# Nanobody edits against the ferric uptake regulation protein

Target, the bacterial ferric uptake regulation protein: MEKRHTIEFYKKLGLKITPQRLAILEYLENNRDHPSAEDIYNALKDRFPSMSFATVYNTLEVLMEKGLVKELGIDSSKKRFDPVVHTHHHFICKKCGRILDVERNFEITIPPELKDCDIVDFQVVFSGFCPNCKNK

Starting binder, a nanobody numbered sequentially along its chain: QVQLVESGGGLVQAGGSLRLSCAASGITEVLPSMAWYRQDPGKQRALVARIGLLGATKYDDSVKGRFTISRDNAKNTVHLQMNSLKPEDTAVYYCNAVAAGSQREYWGQGTQVTVSS

Here is the predicted structure of the unmutated complex.
Amino acid sequence: MEKRHTIEFYKKLGLKITPQRLAILEYLENNRDHPSAEDIYNALKDRFPSMSFATVYNTLEVLMEKGLVKELGIDSSKKRFDPVVHTHHHFICKKCGRILDVERNFEITIPPELKDCDIVDFQVVFSGFCPNCKNK
Amino acid sequence: QVQLVESGGGLVQAGGSLRLSCAASGITEVLPSMAWYRQDPGKQRALVARIGLLGATKYDDSVKGRFTISRDNAKNTVHLQMNSLKPEDTAVYYCNAVAAGSQREYWGQGTQVTVSS
């Protein structure tokens, strides 16, 4: 559902508002499965028959540039996207590619090599085999 | 320059209600995520509730049905309506927000909530 106040804030970000772009962001905000661009396209193509895969991918790039979505660089086979932009961490299954959120924070000592940097985020990624895959 | 300021905390008897409010000032960016955390003495901050730009919410299981998070995007404020309060809800509550462009996470100074028997 489009909300008038949300549309106004998208305009403040310099985003051209289209029904497709709003639907993509709404899908992401309501989906905790860390979808790929293909997953998003397949979920929305019946609602928007003229929408191309390229439109989905270009929209995701704009959303990332504006800080509304993060790309998870933890699945080597395809890009996955996360609407949760605060600091949090992940597990990825090396066999099936399932990504799980890890909500617990970790205390990390900033390395001396980075003392002059303005650190805004860090990510802990666990890799292994999920319960469905660990006995295979 | 960016500040999150909490208000609405205080002392309340068990079964009562409080409404926490948090206003973001000095912010020129969209806030895609706003949240309330709590901290018990000697423990890490824990998520109580989070709300996204389009209104998607997440609640800790212990507060579902009793607490409601809401936001006013025009005013950059977030609220936590706390109903049916219990002594175990006693904690310092912190406002949290993430800014879109800078991707920085901001925290308020905290507000004390005390629930007496």

Every structure and every outcome below comes from a prediction model's reading of the interface; nothing here is measured in a lab.

## Round 1: Leu53Lys, Ala100Tyr, Gln103Thr

This round puts Leu53Lys in the binder's second loop (CDR2) and Ala100Tyr and Gln103Thr in its third (CDR3). Predicted binding is what is examined for the triple variant, and the result is a loss relative to the best design so far, which at this point is the starting binder.

The model does not settle on a reliable placement for either version, so there are no trustworthy contacts to compare. Leu53Lys swaps a greasy side chain for a charged one, Ala100Tyr adds a large aromatic ring, and Gln103Thr shortens a polar side chain. Any of these could matter, and the round cannot say which does. The starting binder stays in place.

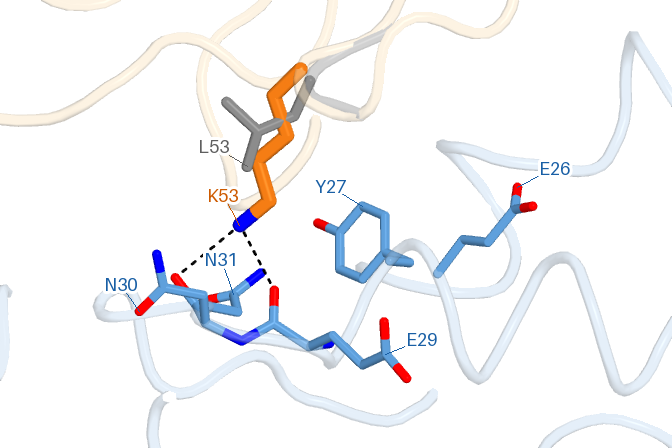
Leu53Lys, with the starting binder laid onto the edited binder's pose: the old side chain is gray, the new one orange, and the target's Glu26, Tyr27, Glu29, Asn30 and Asn31 are blue. These views use one predicted model apiece and draw its polar contacts as dashes; the description keeps to bonds found in a majority of the models.

## Round 2: Ser33Gly

Ser33Gly is a single edit in the binder's first loop (CDR1). Relative to the best design so far, predicted binding improves.

Ser33 has no dependable position in the starting model. Gly33 does have one, lightly touching the target's Val85 and His86. The edit removes a small polar side chain and leaves only backbone, so a plausible inference is that the extra room and flexibility let the loop settle close to this part of the target. The contact itself is slight, and it probably isn't the whole story. Ser33Gly is carried forward.

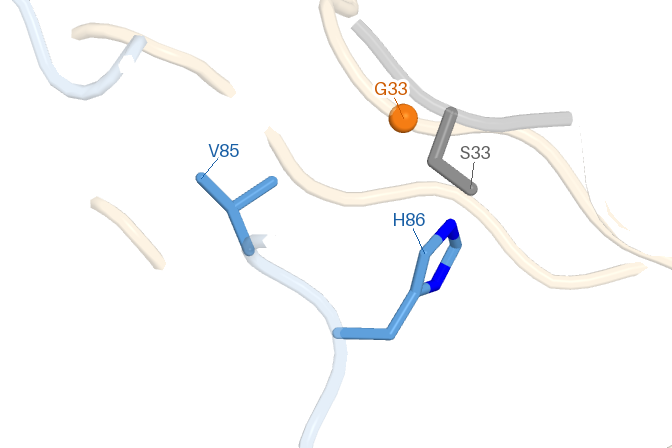
Ser33Gly beside the target's Val85 and His86.

## Round 3: Leu53Arg

Shown here is the binder carrying Leu53Arg in CDR2, which is predicted to bind the target far less well than the best design so far.

With Gly33 in place, Leu53 now has a readable role. Its side chain rests against the target's Phe9, and its backbone hydrogen-bonds to the target's Glu29. With Arg53 the model no longer gives a dependable placement, and neither contact can be counted on. The likely reason is polarity: a charged side chain is a poor replacement for a greasy one against an aromatic ring. Leu53 stays.

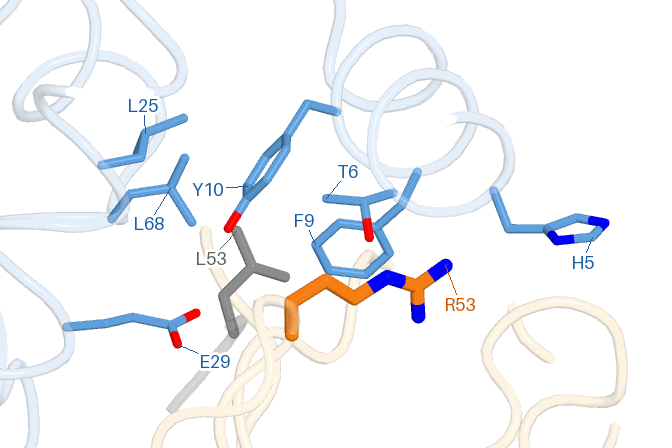
Leu53Arg near the target's His5, Thr6, Phe9, Tyr10, Leu25, Glu29 and Leu68.

## Round 4: Ala56Gly

Predicted binding is what is examined for the Ala56Gly variant, another CDR2 edit, and the result is near parity with the best design so far.

Ala56 does two things at the target's Glu29: its backbone forms a hydrogen bond, and its small side chain sits against the same residue. Gly56 has no side chain to offer, so the second contact goes, but the backbone hydrogen bond remains. That surviving bond may be why so little changes. The edit is not carried forward, and Ala56 stays for now.

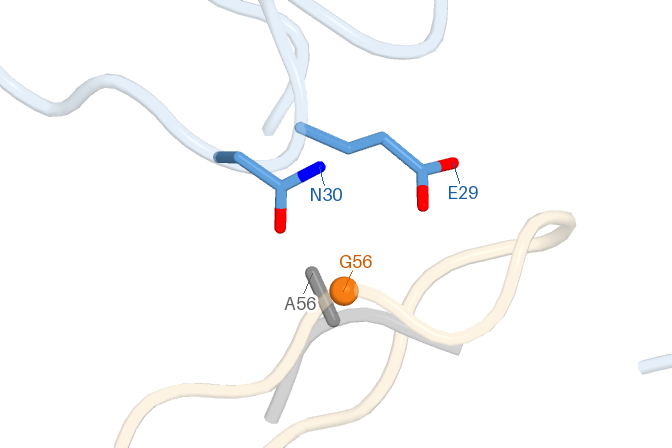
Ala56Gly beside the target's Glu29 and Asn30.

## Round 5: Leu31Val, Val98Thr, Arg104Gly

This round combines Leu31Val in CDR1 with Val98Thr and Arg104Gly in CDR3. Relative to the best design so far, predicted binding deteriorates sharply.

Beforehand, Leu31 has no lasting contact with the target. Val98 lies against the target's Val85 and His86, and Arg104 forms a salt bridge with the target's Asp118. Afterwards, none of the three positions has a trustworthy placement. Arg104Gly necessarily gives up the charge pairing with Asp118, which may contribute, but the three edits arrive together and the loss can't be assigned to one of them. All three are dropped.

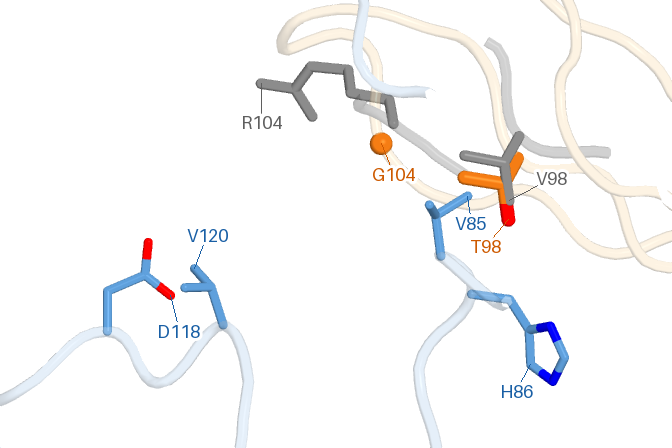
Val98Thr and Arg104Gly near the target's Val85, His86, Asp118 and Val120.

## Round 6: Lys58Asn

Shown here is the binder carrying Lys58Asn, at the end of CDR2, which is predicted to outperform the best design so far.

Lys58 lies along the target's Glu103. Asn58 is shorter and uncharged, and it makes no lasting contact with the target in this model. On paper the edit gives up a favorable pairing of opposite charges, so the contacts don't explain the gain. Lys58Asn is carried forward all the same.

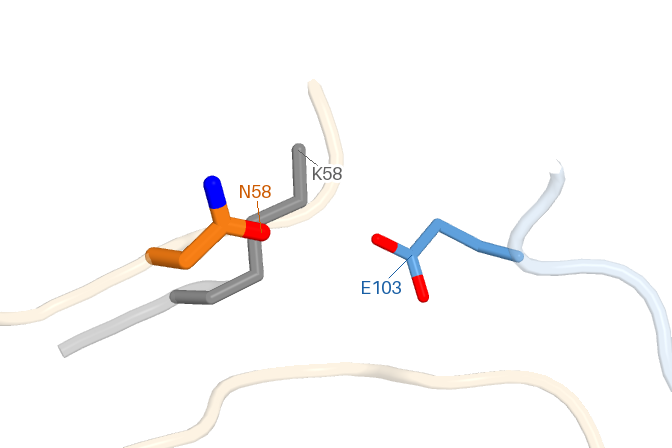
Lys58Asn beside the target's Glu103.

## Round 7: Arg50Phe, Gly52Lys, Val98Asn

Predicted binding is what is examined for the variant with Arg50Phe and Gly52Lys in CDR2 and Val98Asn in CDR3, and the result is a large loss relative to the best design so far.

Arg50 has a mixed setting: it forms a salt bridge with the target's Glu103 and lies against Val84, but it is also close to the target's Arg32, which carries the same charge. Gly52 has only a faint contact with Glu29, and Val98 lies against Val85 and His86. None of the replacements is placed dependably. Phe50 cannot form the salt bridge, which is one likely cost, though the separate effects of the three edits remain unknown. The previous residues stay.

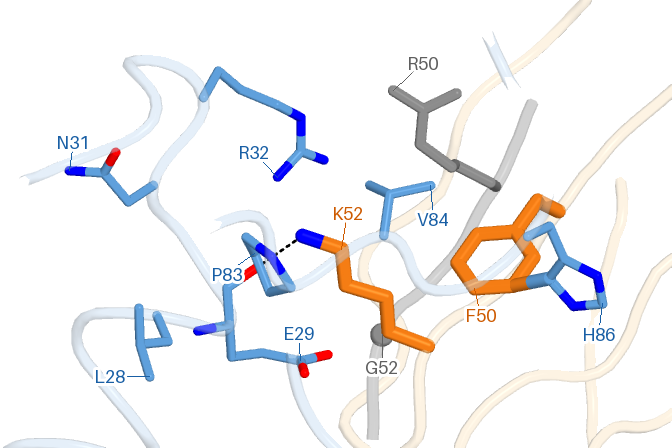
Arg50Phe and Gly52Lys near the target's Leu28, Glu29, Asn31, Arg32, Pro83, Val84 and His86.

## Round 8: Pro32Leu

Pro32Leu is a single edit in CDR1. Relative to the best design so far, predicted binding deteriorates sharply.

Pro32 sits against the target's Leu68 and Val85, a greasy pair. Leu32 is greasy too, yet its placement can't be trusted. Lost hydrophobicity is therefore an unlikely cause. A better guess is that the loop depends on proline's compact, rigid shape, which leucine does not share. Pro32 stays.

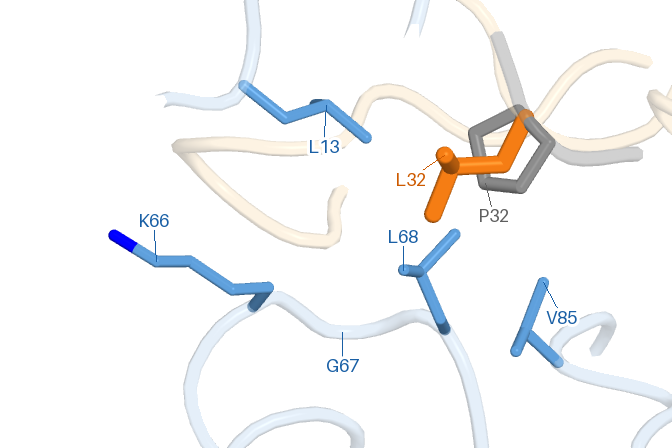
Pro32Leu near the target's Leu13, Lys66, Gly67, Leu68 and Val85.

## Round 9: Val98Ile

Shown here is the binder carrying Val98Ile in CDR3, which is predicted to underperform the best design so far.

Ile98 still rests against the target's Val85 and His86, just as Val98 does. The differences appear elsewhere: the backbone hydrogen bond from Met34 to His86 goes, as do the contact of Gln103 with Gly67 and the salt bridge between Arg104 and Asp118. Isoleucine is slightly larger than valine, and that extra bulk may disturb the neighboring contacts. Val98 stays.

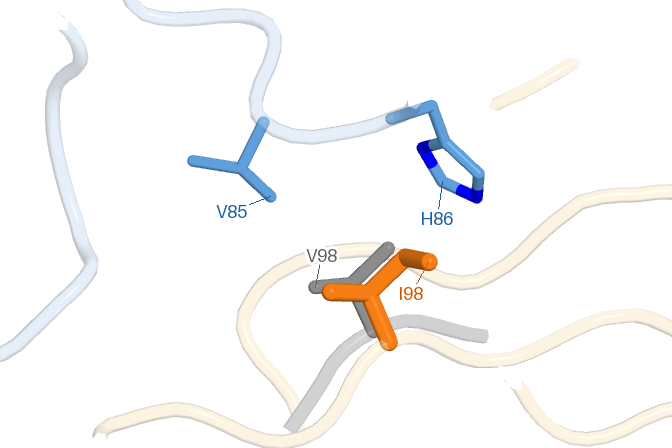
Val98Ile beside the target's Val85 and His86.

## Round 10: Leu54Ile

Predicted binding is what is examined for the Leu54Ile variant, edited in CDR2, and the result is a loss relative to the best design so far.

Leu54 reaches the target's Thr6, Leu22, Leu25, Glu26 and Glu29, and its backbone hydrogen-bonds to Glu29. Ile54 keeps all of this except the contact with Leu22. Nearby, the backbone hydrogen bond from Ala56 to Glu29 also disappears. Isoleucine is as greasy as leucine but differently branched, so the change of shape may unsettle this stretch of the loop. Leu54 stays.

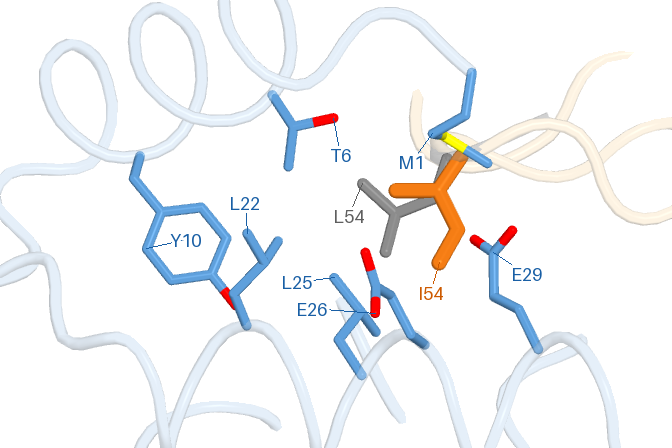
Leu54Ile near the target's Met1, Thr6, Tyr10, Leu22, Leu25, Glu26 and Glu29.

## Round 11: Leu54Val, Ala56Gly, Thr57Ser

This round makes three neighboring CDR2 edits: Leu54Val, Ala56Gly and Thr57Ser. Relative to the best design so far, predicted binding improves.

Val54 keeps its contacts with the target's Thr6, Leu25, Glu26 and Glu29, along with its backbone hydrogen bond to Glu29, and loses only Leu22. Gly56 gives up its side-chain contact but keeps its own backbone bond to Glu29. Ser57 now grazes Glu29, where Thr57 has no lasting contact. Elsewhere, the side chain of Gln44 hydrogen-bonds to the backbone of the target's Asn105 and Asn58 rests against Arg32, while Gln103 loses Gly67.

One possible reading is that smaller side chains let this stretch sit well against the helix while keeping its backbone bonds. The three edits can't be credited separately, although Ala56Gly alone makes little difference in Round 4. All three are carried forward.

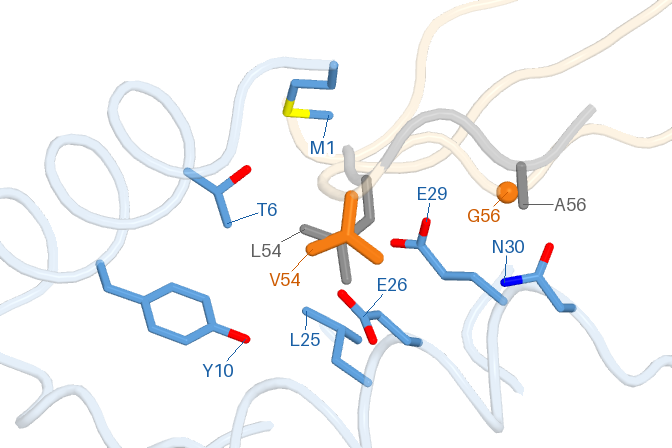
Leu54Val and Ala56Gly near the target's Met1, Thr6, Tyr10, Leu25, Glu26, Glu29 and Asn30.

## Round 12: Leu53Ile

Shown here is the binder carrying Leu53Ile in CDR2, which is predicted to roughly match the best design so far.

Leu53 now rests against the target's Phe9, Tyr10 and Leu68, with its backbone bonded to Glu29. Ile53 keeps everything but Leu68, and Val54 next door loses Thr6. Both residues are greasy and of similar size, which probably explains why the difference is small. Leu53 stays.

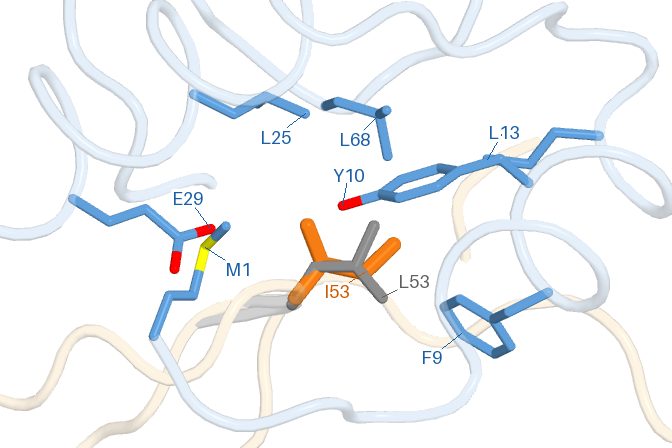
Leu53Ile near the target's Met1, Phe9, Tyr10, Leu13, Leu25, Glu29 and Leu68.

## Round 13: Val98Thr

Predicted binding is what is examined for the Val98Thr variant, this time as a lone CDR3 edit, and the result is a gain over the best design so far.

Val98 lies against the target's Val85 and His86. Thr98 does the same and adds a hydrogen bond to His86. Threonine is close to valine in size but carries a hydroxyl group, so it can plausibly keep the fit and gain a polar contact.

Other contacts shift as well. Ser57's backbone bonds to Asn30, Asn58's side chain bonds to the backbone of Glu29, and Ala100 meets Gly67. In exchange, Leu47 loses Glu103, Val54 loses Thr6 and Asn96 loses its bond to His86. Val98Thr is carried forward; its presence in Round 5 evidently doesn't make it harmful in this later design.

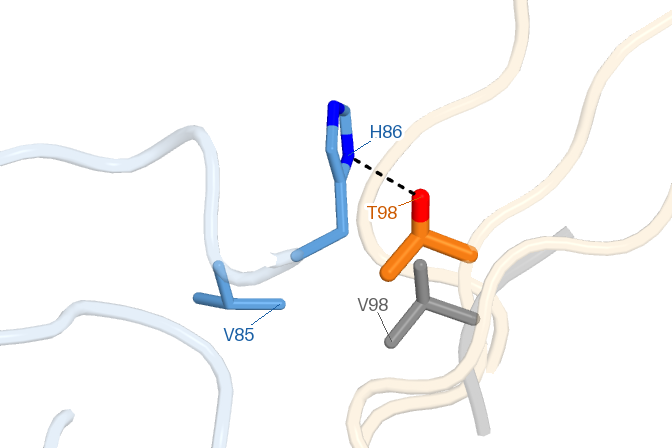
Val98Thr beside the target's Val85 and His86.

## Round 14: Ser57His

Ser57His is a single edit in CDR2. Relative to the best design so far, predicted binding persists almost unchanged.

Ser57 meets the target through its backbone, which hydrogen-bonds to Asn30. His57 makes the same bond, and its larger ring adds no lasting contact. Since the backbone does the work here, the side chain may matter little. Ser57 stays.

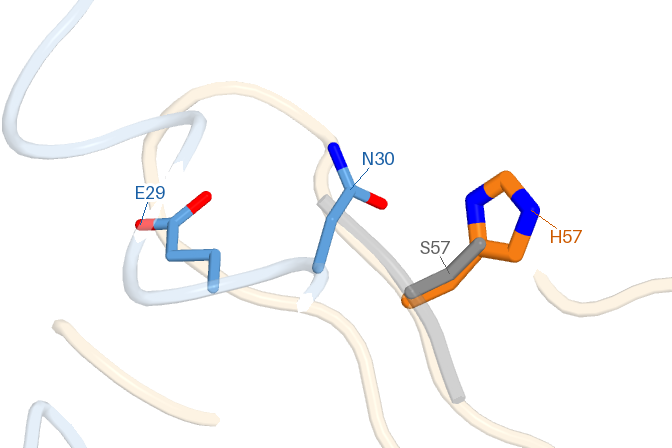
Ser57His beside the target's Glu29 and Asn30.

## Round 15: Pro32Ala, Asn58His, Thr98Val

Shown here is the binder carrying Pro32Ala in CDR1, Asn58His in CDR2 and Thr98Val in CDR3, which is predicted to underperform the best design so far.

Pro32 rests against the target's Leu68, whereas Ala32 meets Val85 instead. Asn58 bonds through its side chain to the backbone of Glu29 and lies against Arg32; His58 keeps Arg32, now with a hydrogen bond, but loses Glu29. Val98 keeps Val85 and His86 but cannot replace threonine's hydrogen bond.

Elsewhere, Leu47 regains Glu103 and Arg50 forms a salt bridge with the target's Asp101, while Ser57, Ala100 and Gln103 lose their contacts with Asn30, Gly67 and Val85. The missing hydroxyl at position 98 may be part of the cost, but the three edits are not separated. None is kept.

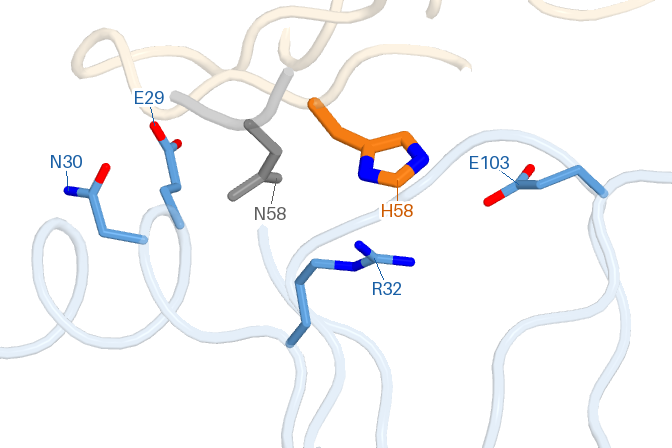
Asn58His near the target's Glu29, Asn30, Arg32 and Glu103.

## Round 16: Arg50Tyr, Asn58Trp, Gln103Glu

Predicted binding is what is examined for the variant with Arg50Tyr and Asn58Trp in CDR2 and Gln103Glu in CDR3, and the result is a large loss relative to the best design so far.

Arg50 still pairs with the target's Glu103 and touches Val84, despite the nearby Arg32. Asn58 holds the backbone of Glu29 and lies against Arg32, and Gln103 rests on Val85. No replacement has a dependable placement. Tyr50, like Phe50 before it, has no positive charge to offer Glu103, which may account for part of the loss. The bulky Trp58 and the charged Glu103 of the binder can't be ruled out either. The previous residues stay.

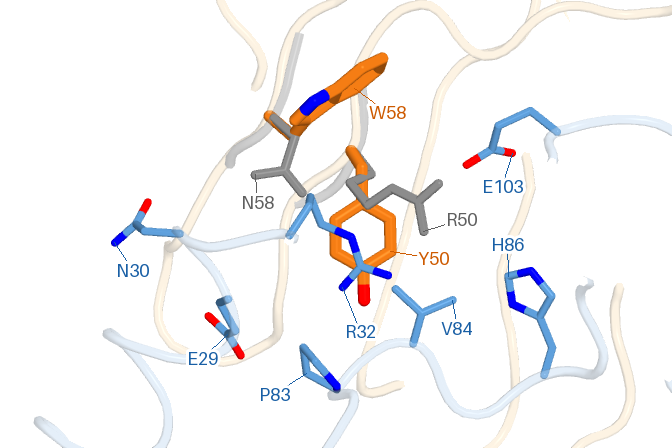
Arg50Tyr and Asn58Trp, with the variant laid onto the earlier design's pose, near the target's Glu29, Asn30, Arg32, Pro83, Val84, His86 and Glu103.

## Round 17: Val30Phe

Val30Phe is a single edit in CDR1. Relative to the best design so far, predicted binding persists at about the same level.

Val30 touches only the target's Leu13. Phe30 reaches much further, meeting Phe9, Tyr10, Leu13, Leu15 and Leu68. A large aromatic side chain suits such a greasy surface, yet the added contacts bring no clear gain, and the contacts alone don't show why. Val30 stays.

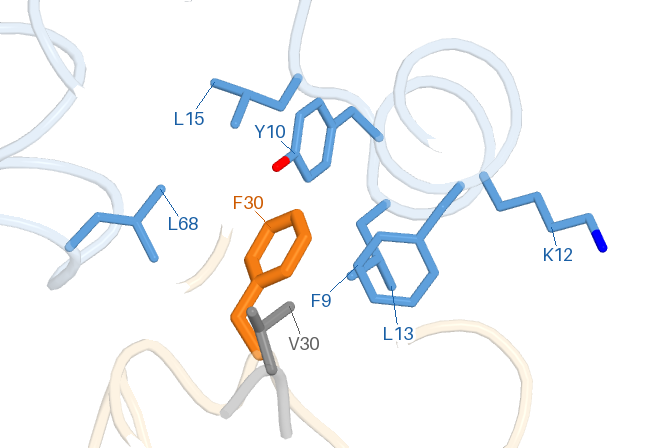
Val30Phe near the target's Phe9, Tyr10, Lys12, Leu13, Leu15 and Leu68.

## The best design overall

The best design is the one reached in Round 13. It carries Ser33Gly, Leu54Val, Ala56Gly, Thr57Ser, Lys58Asn and Val98Thr, and it is predicted to bind far better than the starting binder, with an interface the model now places confidently.

Final binder: QVQLVESGGGLVQAGGSLRLSCAASGITEVLPGMAWYRQDPGKQRALVARIGLVGGSNYDDSVKGRFTISRDNAKNTVHLQMNSLKPEDTAVYYCNATAAGSQREYWGQGTQVTVSS

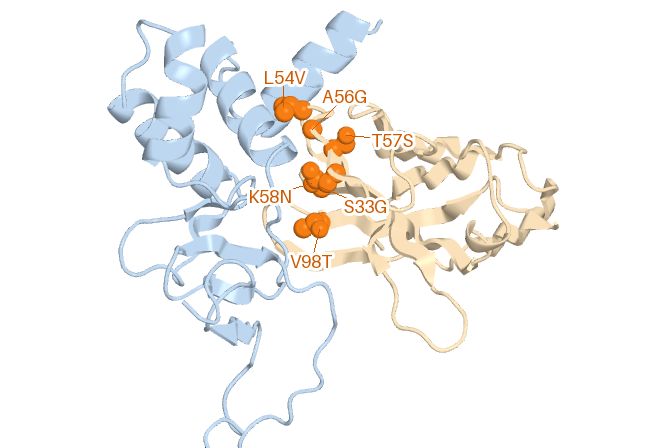
The whole final complex, with the target in pale blue, the binder in pale orange, and the side chains that differ from the start as orange spheres.

## What this target wants from a binder

The predictions favor a CDR2 that lies along the target's helix around Phe9, Leu25 and Glu29. Position 53 wants a greasy side chain: leucine and isoleucine come out about equal, arginine is far worse, and lysine appears only in a losing combination. Position 54 favors a compact greasy residue. Valine is in the best design, though it arrives with two other edits, while isoleucine alone is worse. Positions 55 to 57 contribute mainly backbone hydrogen bonds to Glu29 and Asn30, so small residues serve well, and position 57 also tolerates histidine.

At position 58, asparagine is favored over lysine; histidine and tryptophan appear only in losing combinations. Arg50 is best kept for its pairing with the target's Glu103, since both aromatic replacements sit in heavily losing sets, though never alone.

In CDR1, the predictions favor glycine at 33 and proline at 32, where leucine is far worse. Position 30 accepts either valine or phenylalanine. In CDR3, position 98 wants a side chain of valine's size that can also hydrogen-bond to the target's His86, which threonine provides. The bulkier isoleucine is worse.

The main things to avoid are charge against the greasy patch around Phe9, extra bulk at position 98, and a replacement for Pro32 chosen on greasiness alone.